# Side-chain changes in a minibinder against an LprI-like domain

The binder covered a patch of helices and loops on the lysozyme inhibitor LprI-like N-terminal domain-containing protein from Pseudomonadota. Methionine, valine and leucine side chains made this surface largely nonpolar, with polar groups around its edges.

Target: MKRFLLTALVAACSPLSVFASDCMDTASTQGEMNKCAHQLYKAADKQLNDTYHSVTTRLGDDAQIKKKLVAAQRNWVAFRDAECDFVAFQTAGGTVEPMVKLLCLEKVTTKRAAELQDYLDCQEGDTSCPLPPAK

Starting binder, 71 residues: QNKKAEEMILELFKRLLERSGDTTEAIELFEGYNKSDKKYAFKIMKAHEKNGTPLFKELVKKMEEILKKEQ

Structure prediction before any mutation:
Amino acid sequence: MKRFLLTALVAACSPLSVFASDCMDTASTQGEMNKCAHQLYKAADKQLNDTYHSVTTRLGDDAQIKKKLVAAQRNWVAFRDAECDFVAFQTAGGTVEPMVKLLCLEKVTTKRAAELQDYLDCQEGDTSCPLPPAK
Amino acid sequence: QNKKAEEMILELFKRLLERSGDTTEAIELFEGYNKSDKKYAFKIMKAHEKNGTPLFKELVKKMEEILKKEQ
Repeated sequence: MKRFLLTALVAACSPLSVFASDCMDTASTQGEMNKCAHQLYKAADKQLNDTYHSVTTRLGDDAQIKKKLVAAQRNWVAFRDAECDFVAFQTAGGTVEPMVKLLCLEKVTTKRAAELQDYLDCQEGDTSCPLPPAK
Repeated sequence: QNKKAEEMILELFKRLLERSGDTTEAIELFEGYNKSDKKYAFKIMKAHEKNGTPLFKELVKKMEEILKKEQ
């Protein structure tokens, strides 16, 4: 009954491997569903921001290519917002709308983060890669 | 494509049916929706009605009755 048993039980309870999936499985109100969708979008947004920062770091001091990255990202933000307004339109004005919009935002943002990650993961010799090799 | 949103709505209503063993909580949730959200939820539930349990089918019928009264 010492620390060993308590530690083993806590470890066996396996904290949080997919807490976003956990909220989707347990929510019982529309408000809880909306909160879950918000948490999913926040996680995707963080992933994108971290990946974008890695891309800007890889580009170093090259102002010309960074300007093109900024322009691409600004146009992507405009696309994201318009797409998800379109996707959520059937639920406009209701309590379901935040969930539908946030899940759309999460999906589009996850895809963008994966696209930027692909640039970071370019194989050596890939002439289509816009990024210099890792140092 | 908002398949994740549709799946979340479907599973929410299924959970309420399973938890209560009747339609009471599911109907309470549904009646709290505005007209657009009721139509959205009803479309999702109706699309799954054929393979649903008797309780699921009872819920769909009550949802349809509520929408008709609110027209």

The binder's first helix lay across target M24, M33, M99 and L103, while a loop and its third helix gathered around target V96. All structures and binding outcomes were computed, not measured. Each variant was made from, and compared with, the best design so far, called the parent.

## A to V at position 5, L to Q at 12, K to E at 43

Introducing these changes brought a steep decline in predicted binding, with no reliable pose. In the parent, binder A5 had rested on target V100 and L12 on target S28 and M33, while K43 only grazed target Q90. A branched valine may have crowded the first site, or a polar glutamine mismatched the methionine. The parent stayed.

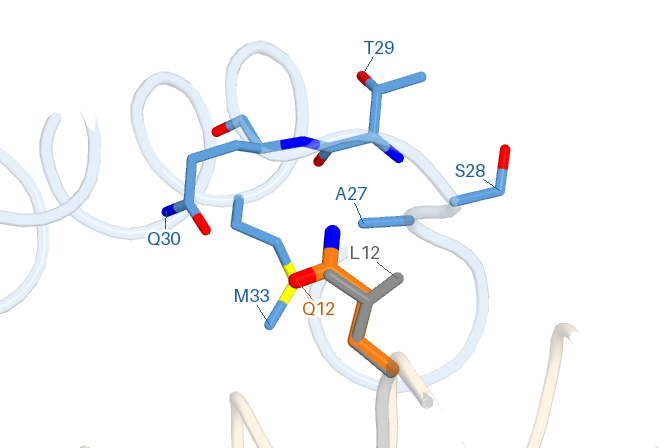
L to Q at position 12, overlaid on the parent's pose near target S28 and M33, with the old side chain gray, the new orange and target residues blue. Throughout, dashed lines are the polar contacts of just the one model drawn; the text follows the consensus of the predictions, so the two can differ.

## A to S at position 5, L to V at 12, R to Y at 15

The complex with this variant was likely far looser than the parent's, and its geometry was unresolved. Binder R15 had hydrogen-bonded to the backbone of target M24, D25 and A27. Tyrosine lacks arginine's array of donors, a plausible cost, though the other two changes also altered contacting residues.

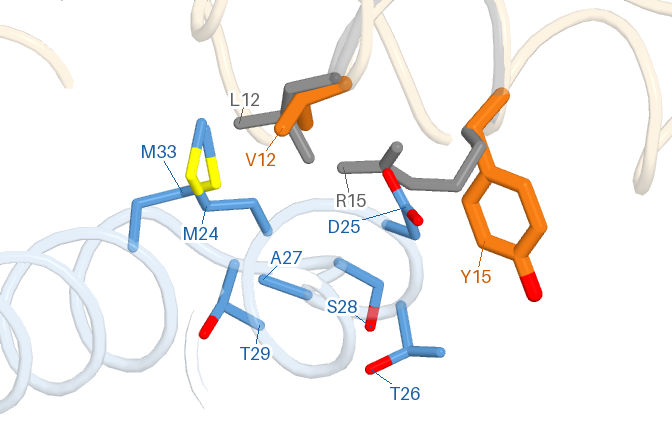
R to Y at position 15 and L to V at 12, overlaid on the parent's pose near target M24, D25, A27 and M33.

## Q to M at position 1, L to E at 55

This variant's predicted affinity increased. The binder's first residue traded a glancing contact with target K107 for one with V87, and position 55, in the fourth helix, had no lasting target contact before or after. The contacts did not explain the gain. Both changes entered the parent.

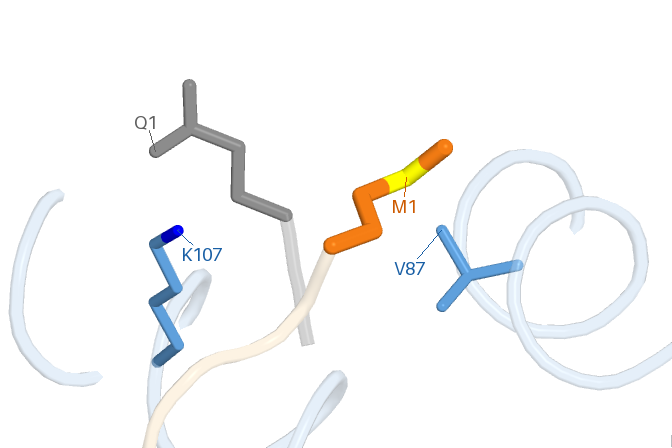
Q to M at position 1, with target V87 and K107.

## L to Q at position 29, Y to K at 33

With these changes on the binder, predicted binding was sharply down, and no dependable pose emerged. Binder Y33 had hydrogen-bonded to target Q30 and lain against Q30 and V96, whereas L29 only brushed Q30. Exchanging a flat ring for a flexible, charged chain was the likelier cause, though it was not isolated.

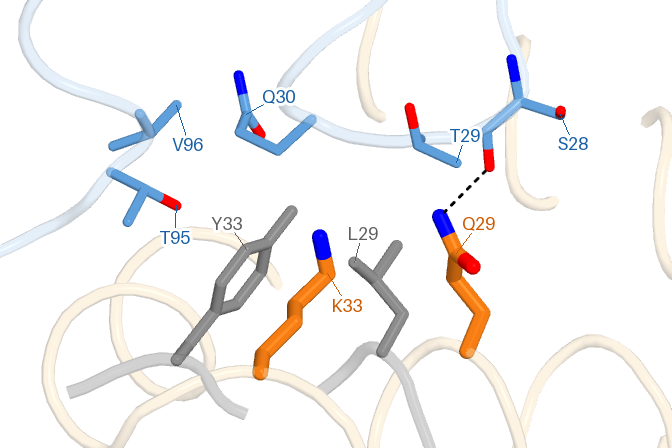
Y to K at position 33 and L to Q at 29, with target Q30 and V96.

## K to M at position 4, R to K at 15, R to G at 19

The predicted effect on binding was strongly negative, leaving the binder's placement uncertain. Binder K4 had formed a salt bridge with target E106, which neutral methionine cannot do. Lysine at 15 offered a smaller charged head than arginine, and glycine at 19, where arginine had skimmed target S28, could have loosened the helix.

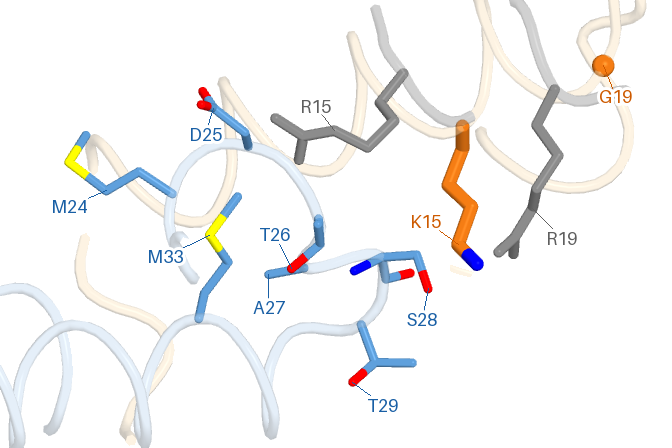
R to K at position 15 and R to G at 19, overlaid on the parent's pose near target D25, A27 and S28.

## R to K at position 19, Y to D at 33, N to H at 34

Introducing this trio produced a large decline in modelled binding and no trustworthy pose. Binder R19 and N34 had only marginal contacts in the parent, with target S28 and A92 to G94 respectively. Suspicion therefore fell on binder position 33, where a short, charged aspartate would cover target V96 poorly.

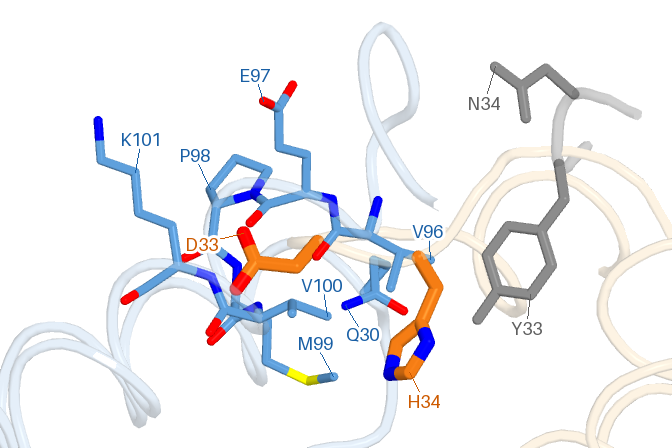
Y to D at position 33 and N to H at 34, overlaid on the parent's pose near target Q30 and V96.

## K to M at position 4, Y to A at 33, D to S at 37

The resulting complex was likely much looser than the parent's, and could not be modelled convincingly. Binder D37 had sat against target G94 and V96, accepting hydrogen bonds from the backbone of T95 and V96. Serine is shorter and uncharged, but the variant also gave up the binder's K4 charge and Y33 ring, so the causes were inseparable.

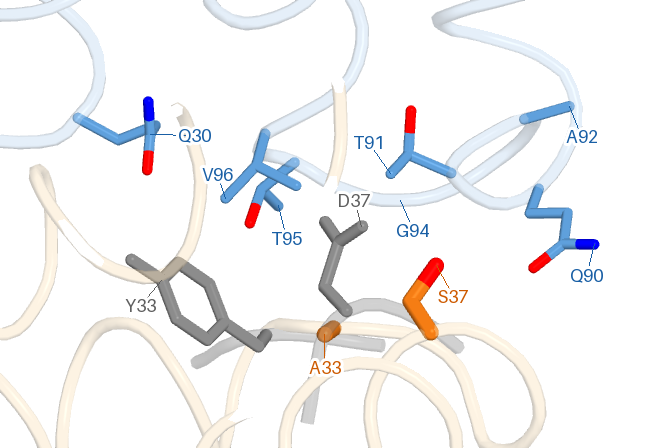
D to S at position 37 and Y to A at 33, with target Q30, T95 and V96.

## T to S at position 24, I to V at 27, M to L at 45

This variant's computed affinity increased. None of these binder positions, in the second and third helices, touched the target consistently before or after. The conservative changes may have adjusted the binder's own packing, but the contacts offered no explanation. All three were carried forward.

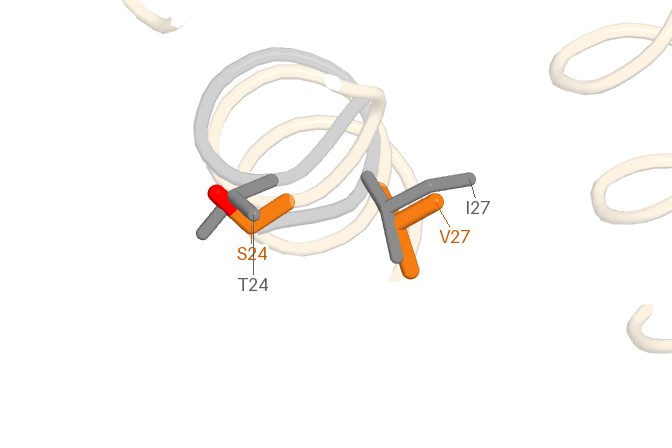
T to S at position 24 and I to V at 27, with no target residue near enough to draw.

## M to I at position 8, L to F at 12

With this pair on the binder, predicted binding was far down, without a credible pose. Binder M8 had nestled among target M24, M33, C36, M99 and L103. Branched isoleucine may not reach where flexible methionine does, and phenylalanine at 12 may have been too bulky beside target S28, T29 and M33.

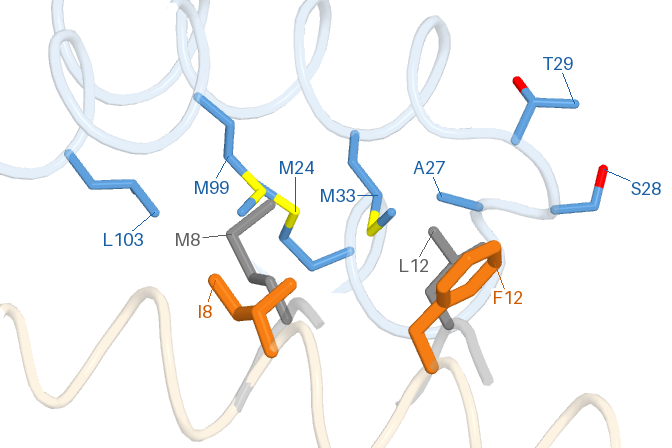
M to I at position 8 and L to F at 12, with target M24, M33, M99 and L103.

## A to V at position 5, L to P at 16, Y to V at 33

The predicted effect was heavily negative, and the pose was indeterminate. Binder A5 had lightly touched target M99, V100 and L103, and L16 had grazed target S28. Proline tends to break a helix, here right beside binder R15, while valine at 33 could not hydrogen-bond to target Q30. Any of the changes could have contributed.

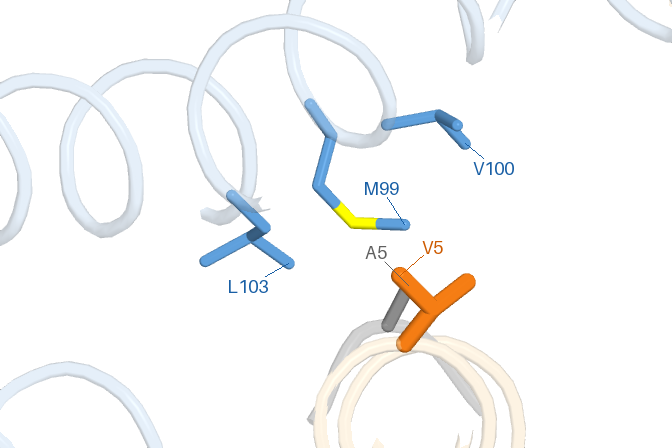
A to V at position 5, overlaid on the parent's pose near target M99, V100 and L103.

## E to N at position 7, R to K at 15

Introducing these two gave a decline in expected binding. Binder K15 kept the hydrogen bonds to the backbone of target M24, D25 and A27, but lost arginine's packing against D25 and T26. Position 7 had no persistent contact in either form. Lysine thus seemed a partial substitute, although the change at 7 may have mattered too. Neither was kept.

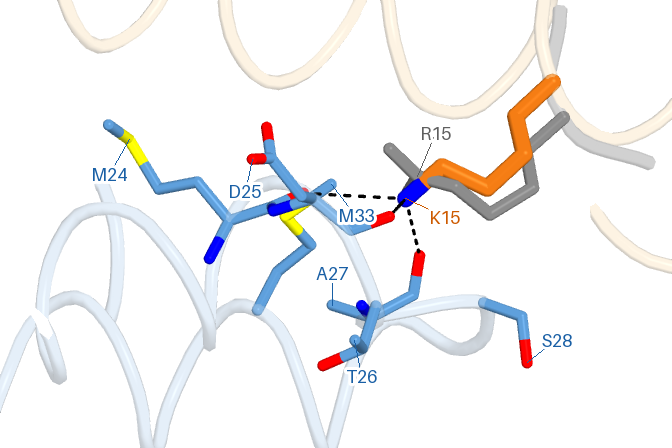
R to K at position 15, with target M24, D25, T26 and A27.

## R to I at position 15

The complex bearing isoleucine was likely far looser than the parent's. The new side chain still leaned on target D25 and T26, but the backbone hydrogen bonds were gone. Binder E11 now touched target M33 and came near the like-charged D25. This single change suggested that packing could not replace arginine's donors and positive charge.

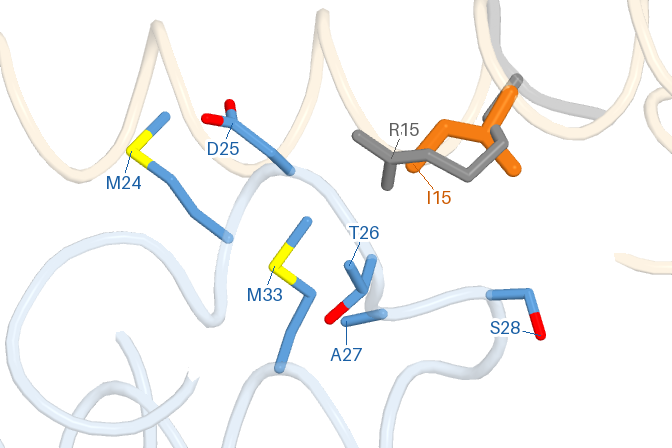
R to I at position 15, with target M24, D25, T26 and A27.

## L to A at position 12

This variant's predicted affinity increased. Leucine had contacted target S28, T29 and M33, and alanine retained only M33. Elsewhere, binder K4 gained packing with target E106, E7 with target M24, and I9 with target M33. Binder I9 left target V96, and R19 lost a hydrogen bond to target S28.

The smaller side chain probably let the first helix settle differently against the methionines. That reading also fitted the earlier variants with larger residues here, though those carried other changes. Alanine joined the parent.

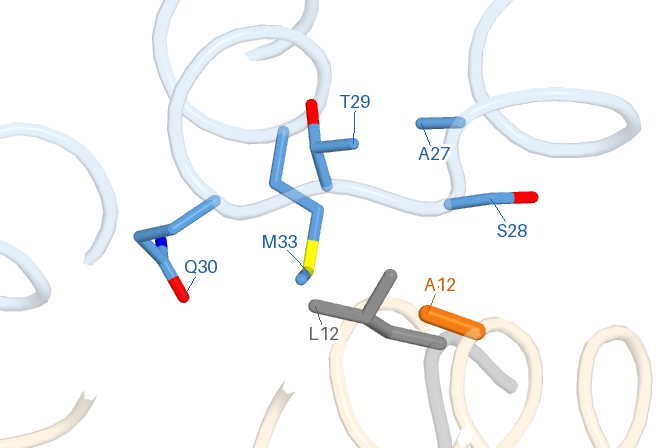
L to A at position 12, with target S28, T29 and M33.

## A to L at position 5

With leucine here on the binder, predicted binding was sharply down. Alanine had just reached target M99 and L103, whereas leucine pressed against both and V100. However, binder M8 lost target M99, I9 lost target M33, and Y40 lost target Q90. The added bulk apparently wedged the binder away, gaining local contact at the expense of the wider fit.

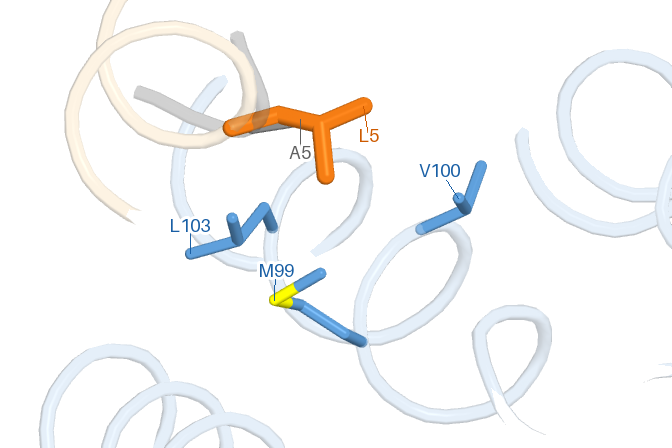
A to L at position 5, with target M99, V100 and L103.

## L to I at position 16, Y to F at 33, D to Q at 37

The computed effect was strongly negative, and no pose could be trusted. Phenylalanine lacked the hydroxyl for bonding to target Q30, and longer, neutral glutamine may have fitted the backbone of target T95 and V96 poorly. Isoleucine also reshaped a residue that had rested on target S28, so no single cause stood out.

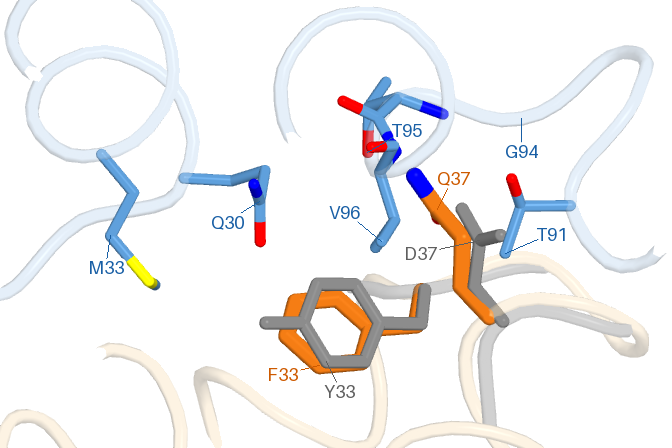
D to Q at position 37 and Y to F at 33, overlaid on the parent's pose near target Q30, T95 and V96.

## D to F at position 37

Introducing phenylalanine alone caused a large decline in predicted binding and left the pose undefined. A carboxylate suits exposed backbone NH groups such as those of target T95 and V96. A bulky ring cannot replace those hydrogen bonds and may have crowded target G94, consistent with a need for a compact, charged acceptor.

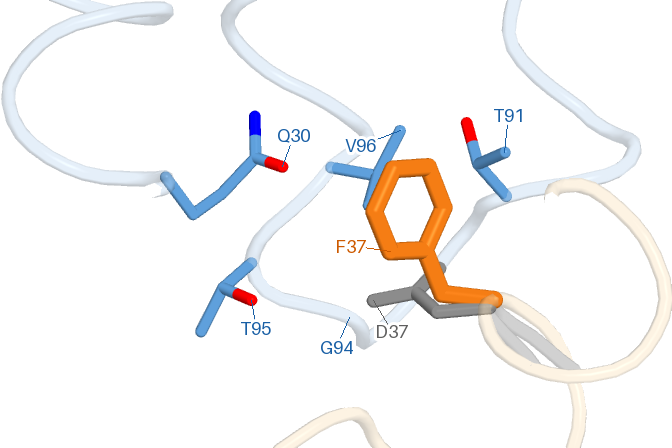
D to F at position 37, overlaid on the parent's pose near target G94, T95 and V96.

## K to R at position 4, R to D at 15

This complex was likely much looser than the parent's. Binder R4 preserved the salt bridge to target E106 and contact with M24 and L103, losing only the packing against E106. Binder D15 lost the backbone hydrogen bonds and scarcely reached target D25. Placing an acid beside that aspartate and the backbone carbonyls was the more probable cause.

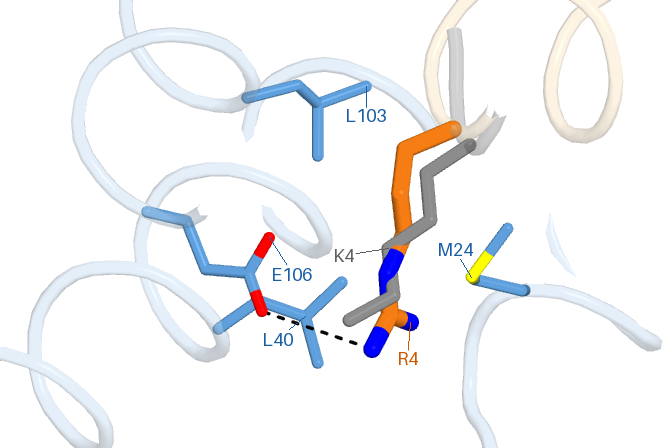
K to R at position 4, with target M24, L103 and E106.

## The best design

The best design was the variant that introduced L to A at position 12. It also carried Q to M at 1, L to E at 55, T to S at 24, I to V at 27 and M to L at 45. Its predicted binding was far better than the starting binder's, with a confidently modelled interface.

Final binder: MNKKAEEMILEAFKRLLERSGDTSEAVELFEGYNKSDKKYAFKILKAHEKNGTPEFKELVKKMEEILKKEQ

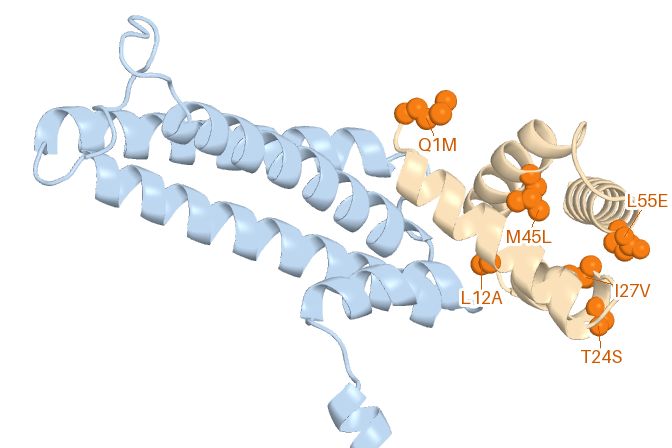
The final complex, with the target pale blue, the binder pale orange and side chains differing from the start as orange spheres.

## What this target wants from a binder

The predictions favored a first helix lying close against the target's methionines. Binder M8 and I9 supplied nonpolar packing around target M33 and M99, while small alanines at 5 and 12 appeared to leave room for that approach.

At the edges, the models favored arginine at binder position 15 for the backbone of target M24, D25 and A27, and aspartate at 37 for the backbone of T95 and V96. The best design also retained a positive side chain at 4 for target E106, tyrosine at 33 for target Q30 and V96, and tyrosine at 40 over target V96 and V100. Support for these was less direct, since positions 4, 8 and 33 were never changed alone, and 9 and 40 never changed at all.

The predictions argued against added bulk at binder positions 5 and 12, and against giving up the hydrogen bonds at 15 or 37 for hydrophobic side chains.